# A minibinder for a bacterial pyrophosphokinase

The target was 2-amino-4-hydroxy-6-hydroxymethyldihydropteridine pyrophosphokinase from a Bacteroidota bacterium, and the binder was a helical protein of 74 residues.

Target sequence: MSADTGYSNLIYLSLGSNLGDRLKNIDAARELIWKRLGNPGVVSQVFESASWGYTSDNLFYNCCLSLTTNLDPISVMDEILDIEKILGRERGTIGYSDRLIDIDLLFFGDLILDHPRLTIPHPSIPQRRFILEPLSKIAPDLIHPEYGIAILTMLEQCKDQGAVRPI

Starting design: QHLEEKAQLVRLARRVGKGVYITRPMIDEIFDALLSGDAERRVREVVRREFGDERLRRALLRELFEFRERLLAQ

Folding the sequences together gives this model.
């Protein structure tokens, strides 16, 4: 059985940048995402946070955005990877930095998928305040398909104590 | 109330049905069927409707009825 992905699926993405002009990197990614993946939805304000999972003096800017798409989940991932490549090749304050932008697929409607190339919903959402904070601003009542609780509730229960503040 | 049990059901379905599209409404329907008084018929109907591969159907049904036994055993 497959989900009906041929028509208007509401999806959510996370955007992050900790190198170069972080706001320009995020804006460029948003523009390409909305141009290439489907119909524009909403975008959250930008938040600042420390690096997660490794040590860095560079603070991240993060936001979340939504859109509706007729692309299937694998095609969405292909577009995301291509956008990251484009922005890494074409943008950089010191040449070809590979980590100017990170784009993650968070939700694809109410789909649950464990595929070699992608996991939906993104597995780290419950543990990443830098995702939950901006996501809660645009989709506080969205129900996580696996856990059955709203994003706002998930943020309230999140054990990540890292500071995440709007800029 | 059944949020943790449904999450366990989601994890079971992901393990058995790798690469298969699953939705929350499907999980809810299966869970309700598992707890019903007519689970054998209702669960089989949902699985037949939602999954096309017969090997997957058999594996999933085995796991679902084992899961039901754990739920009922408290």
């Amino acid at each position: 059985m497959s989900a009906d992905t041929g028509y208007s699926n509401l999806i959510y993405l996370s955007l992050g940048s900790n190198l170069g002009d972080r706001l320009k990197n995020i804006d460029a990614a948003r523009e390409l995402i909305w141009k290439r993946l489907g119909n524009p939805g909403v975008v959250s304000q930008v938040f600042e946070s420390a690096s997660w999972g490794y040590t860095s003096d560079n603070l991240f800017y993060n936001c979340c955005l939504s859109l509706t798409t007729n692309l299937d989940p694998i095609s969405v991932m292909d577009e995301i990877l291509d956008i990251e490549k484009i922005l890494g090749r074409e943008r950089g304050t010191i040449g070809y930095s590979d980590r100017l932008i990170d784009i993650d697929l968070l939700f694809f409607g109410d789909l649950i998928l464990d595929h070699p190339r992608l996991t939906i919903p993104h597995p780290s959402i419950p543990q990443r305040r830098f995702i939950l904070e901006p996501l809660s601003k645009i989709a506080p009542d969205l129900i996580h398909p696996e856990y059955g609780i709203a994003i706002l509730t998930m943020l309230e229960q999140c054990k990540d104590q890292g500071a995440v503040r709007p800029i | 109330q059944h949020l943790e049990e449904k999450a366990q059901l989601v994890r079971l379905a992901r393990r058995v049905g790798k690469g298969v599209y699953i939705t929350r409404p499907m999980i809810d329907e299966i869970f309700d069927a598992l707890l019903s008084g007519d689970a054998e018929r209702r669960v089989r109907e949902v699985v037949r409707r939602e999954f096309g591969d017969e090997r997957l159907r058999r594996a999933l049904l085995r796991e679902l009825f084992e899961f039901r036994e754990r739920l009922l055993a408290q």

The binder laid a loop along the target's Leu111–Asp114 strand. Backbone hydrogen bonds joined binder Gly19, Ile22 and Arg24 to target Asp114, Ile112 and Asp110, respectively, while binder Tyr21 rested against target Pro73, Leu111 and Leu113. From the binder's first helix, Leu3, Val10 and Arg14 reached target Ile112 and the Pro145–Gly148 loop.

All structures and binding outcomes described here were computed, not measured.

## R24K, E50S and F51L

With R24K, E50S and F51L, predicted affinity fell sharply, and no reliable pose emerged. Binder Arg24 had hydrogen-bonded to the backbone of target Pro145 and Glu146, which lysine, shorter and lacking the guanidinium group, may do less well. Binder Glu50 and Phe51 had no steady target contacts but could have affected the fold.

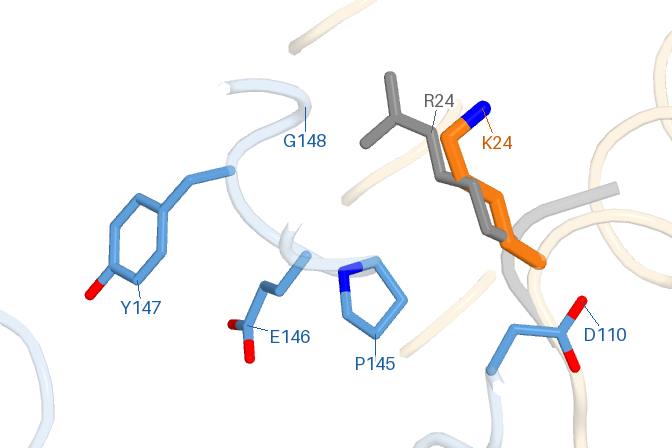
R24K, with the old side chain in gray, the new one in orange, and target residues including Asp110, Pro145 and Glu146 in blue. In every panel, a dashed line is a polar contact in that particular model; the text counts only contacts that most of the models share.

## V10G, G19R and I22V

The variant carrying V10G, G19R and I22V ranked far worse and could not be placed confidently. Glycine removed the side chain that had touched target Ile112 and Glu146, and valine shortened another neighbor of Ile112. Arginine may also have restricted the binder's loop where it bonded to target Asp114.

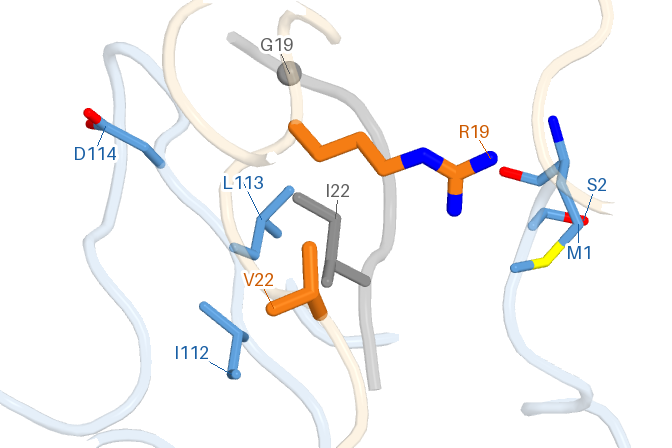
I22V and G19R, laid onto the earlier pose, near target Ile112, Leu113 and Asp114.

## I22V and G52Q

Predicted binding was weaker with I22V and G52Q. Binder Val22 kept the backbone bond to target Ile112 but no longer packed against it. That loss may have contributed, as may replacing a flexible loop glycine away from the interface.

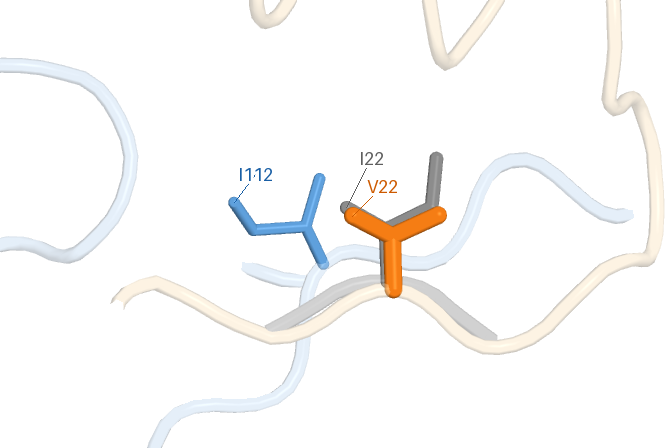
I22V beside target Ile112.

## Y21I and I22S

Y21I with I22S gave a much weaker predicted binder, with no dependable pose. Isoleucine lacks the broad ring that had spanned target Pro73, Leu111 and Leu113, and serine offers little nonpolar surface to target Ile112.

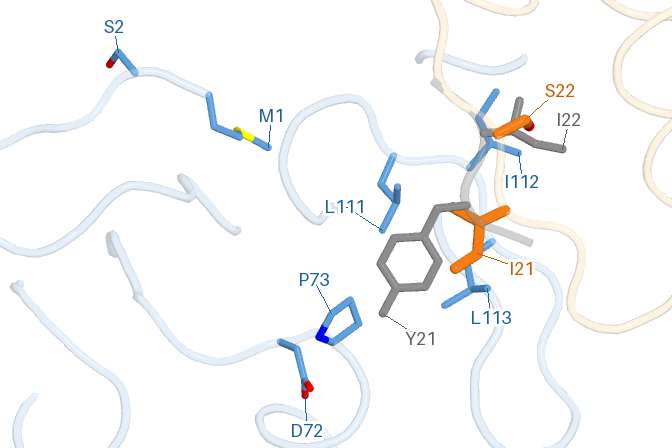
Y21I and I22S near target Pro73, Leu111, Ile112 and Leu113.

## K18P and E50Q

K18P and E50Q lowered predicted affinity. Binder position 18 still only grazed target Asp114, and position 50 stayed off the interface, but binder Ile22 lost its packing against target Ile112. Proline may have subtly reshaped the loop.

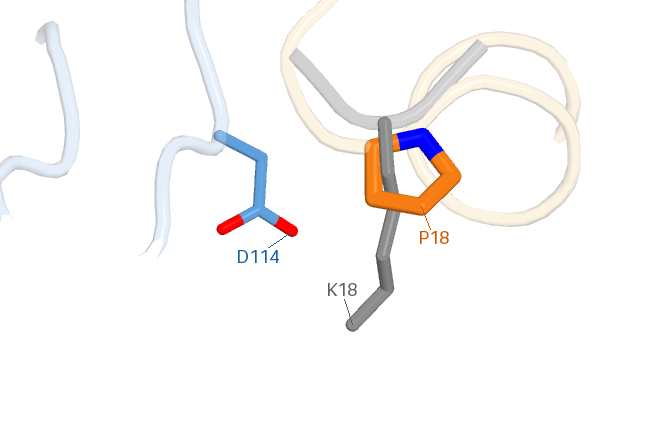
K18P beside target Asp114.

## L3Q, I22K and F51W

Combining L3Q, I22K and F51W ranked far worse, leaving the pose uncertain. Polar side chains replaced the hydrophobic ones that had touched target Gly148 and Ile112, plausibly weakening both contacts. The bulkier Trp51 could also have disturbed the binder's own packing.

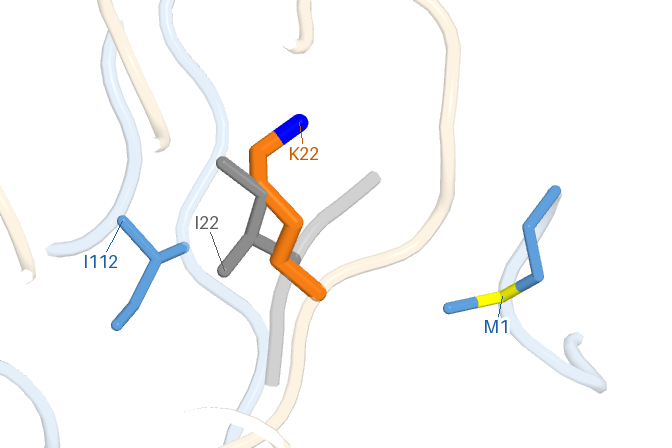
I22K, laid onto the earlier pose, near target Met1 and Ile112.

## I22T, R24N and M26R

Predicted affinity dropped steeply with I22T, R24N and M26R, and the model found no convincing complex. Asparagine was probably too short to reach the backbone of target Pro145 and Glu146, while threonine brought a hydroxyl toward target Ile112. Binder Met26 had made no steady target contact.

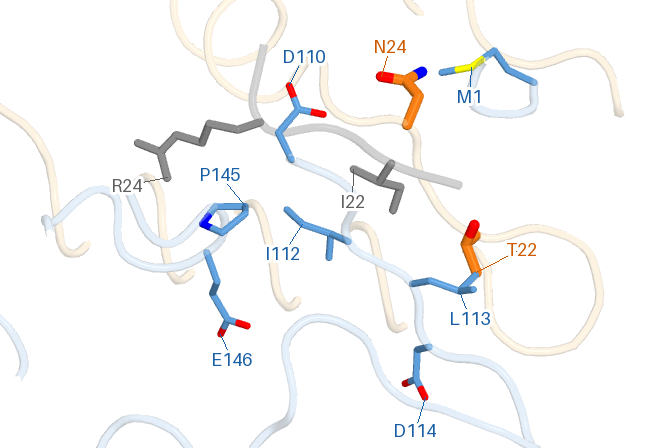
R24N and I22T, laid onto the earlier pose, near target Asp110, Ile112, Pro145 and Glu146.

## K18E and Y21R

The K18E and Y21R variant was expected to bind far more weakly and had no trustworthy pose. Glutamate placed a negative charge near target Asp114, and arginine put a positive one on the hydrophobic patch around target Leu111. Either mismatch could have been costly.

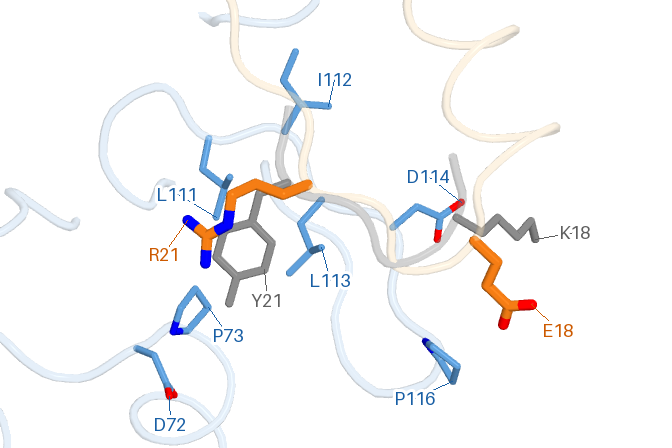
Y21R and K18E near target Pro73, Leu111, Leu113 and Asp114.

## I22P and P25V

I22P together with P25V ranked far worse, with no settled placement. Proline has no amide hydrogen and constrains the backbone, so it probably disrupted pairing with target Ile112. Binder Pro25 had only brushed target Asp110.

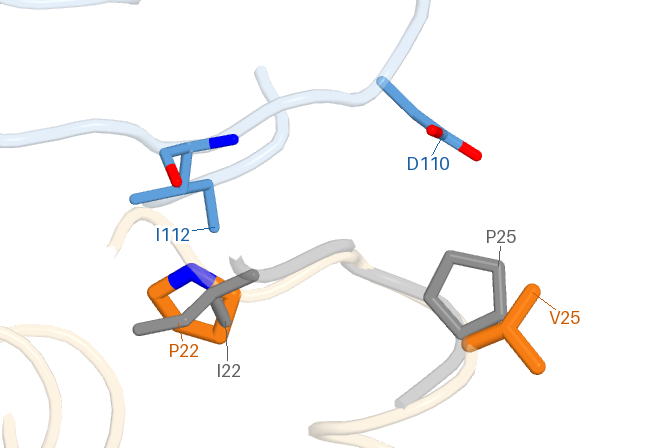
I22P and P25V, laid onto the earlier pose, near target Asp110 and Ile112.

## R14Y, P25H and G52F

R14Y, P25H and G52F made predicted binding much weaker, and the pose became unreliable. Tyrosine could not reproduce binder Arg14's salt bridge to target Glu146. That is a plausible cause, although losing a proline and a glycine may also have altered the binder's shape.

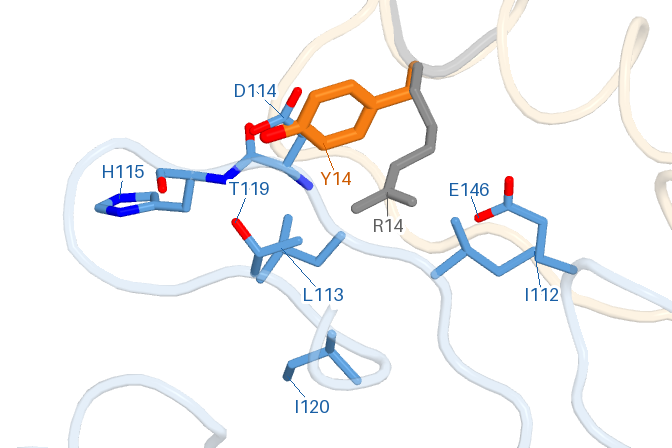
R14Y, laid onto the earlier pose, near target Ile112, Asp114 and Glu146.

## L3I, Y21A and R24H

With L3I, Y21A and R24H, the design ranked far worse and lacked a credible pose. Alanine removed the ring covering target Pro73, Leu111 and Leu113, and histidine lacked arginine's reach toward target Pro145 and Glu146. The effect of the milder swap beside target Gly148 could not be separated from these.

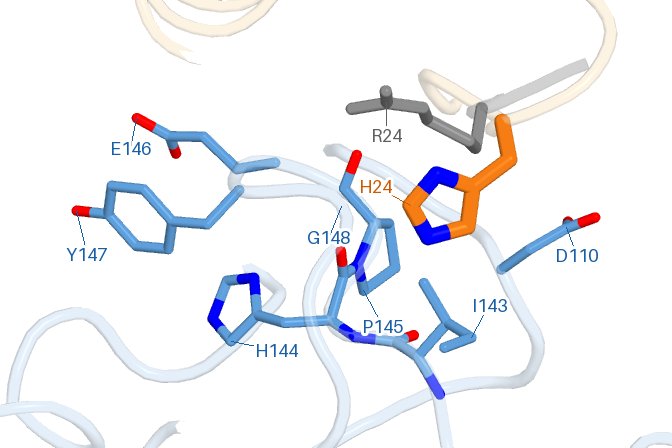
R24H, laid onto the earlier pose, near target Asp110, Pro145 and Glu146.

## A7S and R11W

Predicted affinity fell heavily with A7S and R11W, and no pose was well supported. Both binder positions had made only glancing contact around target Glu146, so the old contacts did not explain the loss. Tryptophan may have crowded that loop.

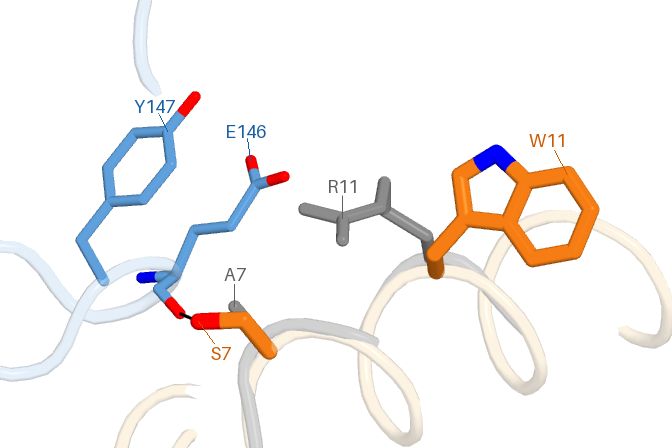
A7S and R11W near target Glu146 and Tyr147.

## A7M and R14K

A7M and R14K raised predicted affinity, and this variant replaced the starting design as the running best. Binder Met7 packed against target Tyr147, which alanine had hardly reached; methionine's flexible, nonpolar chain suits an aromatic surface. Binder Lys14 preserved both the packing on target Ile112 and the salt bridge to target Glu146. The new contact suggested a role for Met7, but neither mutation was tested alone.

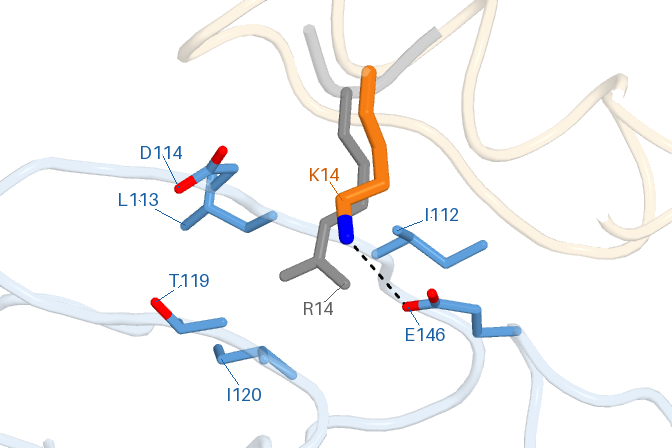
R14K near target Ile112, Asp114 and Glu146.

## I22Y and R58E

Adding I22Y and R58E strengthened predicted binding, and both were carried forward. Binder Tyr22 kept the backbone bond to target Ile112 but lost the side-chain packing, so that packing was evidently dispensable here. Binder Lys14 gained contact with target Asp114, which may have helped, while Glu58 stayed away from the target.

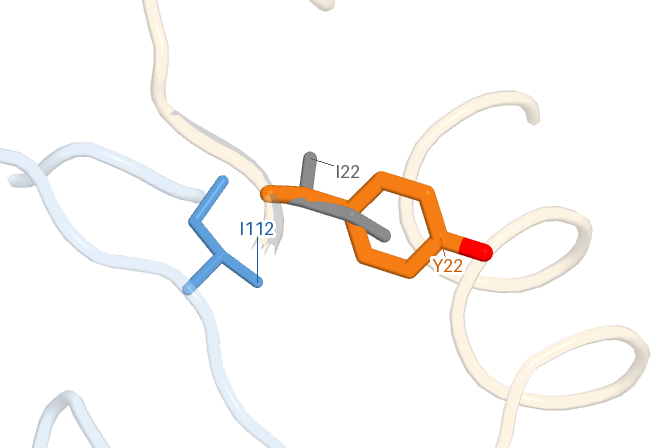
I22Y beside target Ile112.

## R48E, E50N and R55E

The variant adding R48E, E50N and R55E ranked better and became the running best. None of these positions, in the binder's third and fourth helices, touched the target steadily before or after. Direct contacts therefore did not explain the gain.

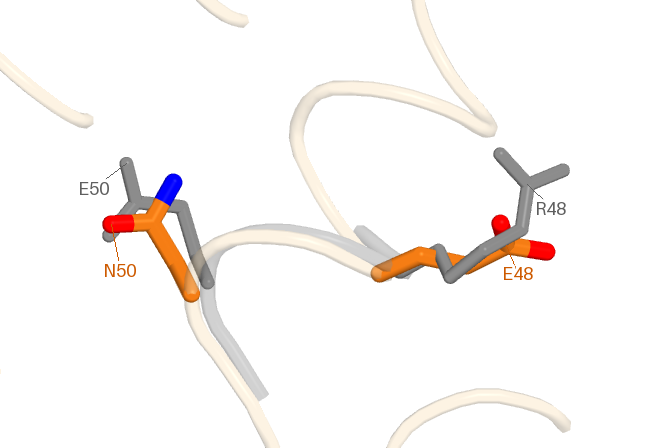
R48E and E50N, with no target residue close enough to be drawn.

## Y21K and Y22W

Y21K and Y22W ranked far worse than the running best. Binder Lys21 still touched target Leu111 but lost Pro73 and Leu113. Binder Trp22 kept its backbone bond and gained packing against target Ile112. The lost coverage at position 21 was the likelier cause, consistent with the other variants that removed this ring.

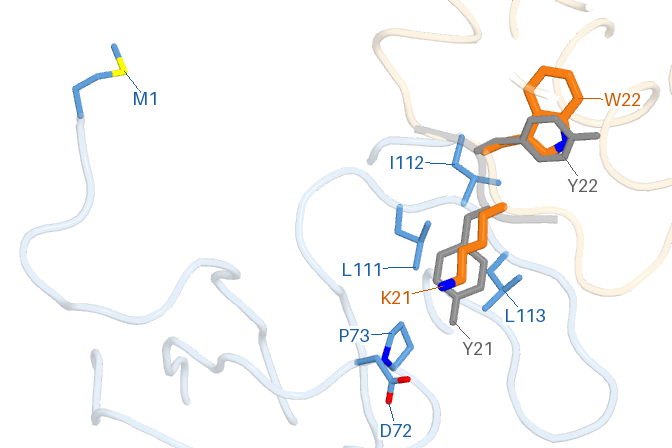
Y21K and Y22W near target Pro73, Leu111, Ile112 and Leu113.

## L3Q, K14R and I27K

L3Q, K14R and I27K were expected to give a far weaker binder, and its placement was unresolved. Arginine had already been accommodated at position 14 in the starting design. Suspicion therefore fell more on glutamine replacing the leucine against target Gly148, or on lysine bringing charge to a position that had skimmed target Ile112.

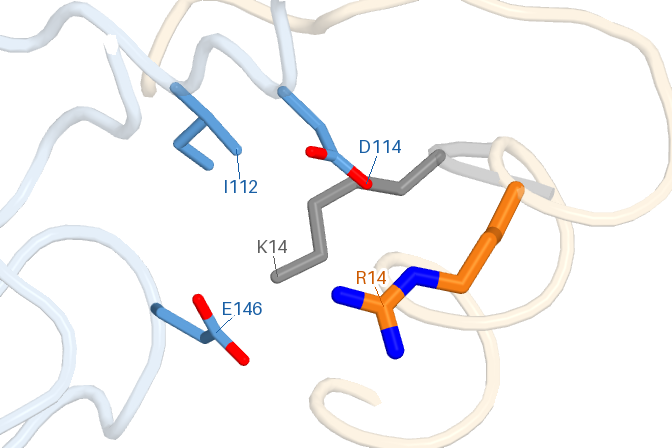
K14R, laid onto the earlier pose, near target Ile112, Asp114 and Glu146.

## Q1M, L3P and K14R

With Q1M, L3P and K14R, predicted affinity fell a long way. Binder Arg14 kept lysine's contacts and added hydrogen bonds to the backbone of target Leu113 and Ile120. Binder Pro3, however, lost the contact with target Gly148 and may have disturbed the start of the helix, while position 1 stayed clear of the target. Extra hydrogen bonds did not guarantee a better rank.

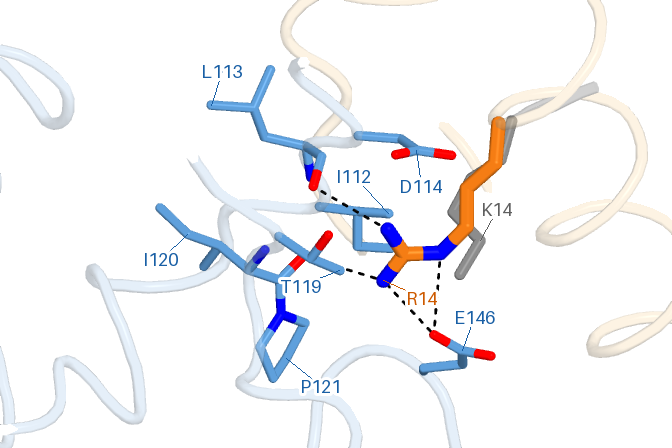
K14R near target Leu113, Asp114, Ile120 and Glu146.

## The resulting design

The overall best carried A7M, R14K, I22Y, R48E, E50N, R55E and R58E. It ranked far better than the start and had a confidently predicted interface. In this model, binder Lys18 also formed a salt bridge with target Asp114, and binder Thr23 and Pro25 packed against target Asp110.

Final design: QHLEEKMQLVRLAKRVGKGVYYTRPMIDEIFDALLSGDAERRVREVVERNFGDEELREALLRELFEFRERLLAQ

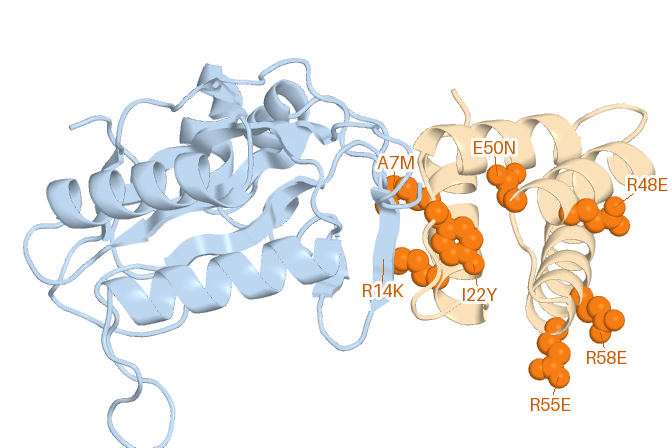
The final complex, with the target in pale blue, the binder in pale orange, and side chains that differ from the start as orange spheres.

## What this target wants from a binder

The predictions favored a loop whose backbone paired with target Asp110, Ile112 and Asp114 through binder positions 24, 22 and 19, with glycine retained at 19. Beside this pairing, they favored tyrosine at 21 over the Pro73–Leu111–Leu113 patch and arginine at 24 reaching the Pro145–Glu146 backbone. Position 22 accepted isoleucine or tyrosine, and its packing on target Ile112 did not by itself track the outcome.

Along the binder's first helix, the favored side chains were nonpolar: Leu3 against target Gly148, Met7 against Tyr147 and Val10 against Ile112. Positive charges at binder positions 14 and 18 complemented target Glu146 and Asp114.

Because mutations always came in groups, the cautions are inferences. The predictions disfavored variants that replaced Leu3, Tyr21 or Arg24, put proline at 18 or 22, placed small polar residues or lysine at 22, removed the positive charge at 14 or 18, or combined serine at 7 with tryptophan at 11.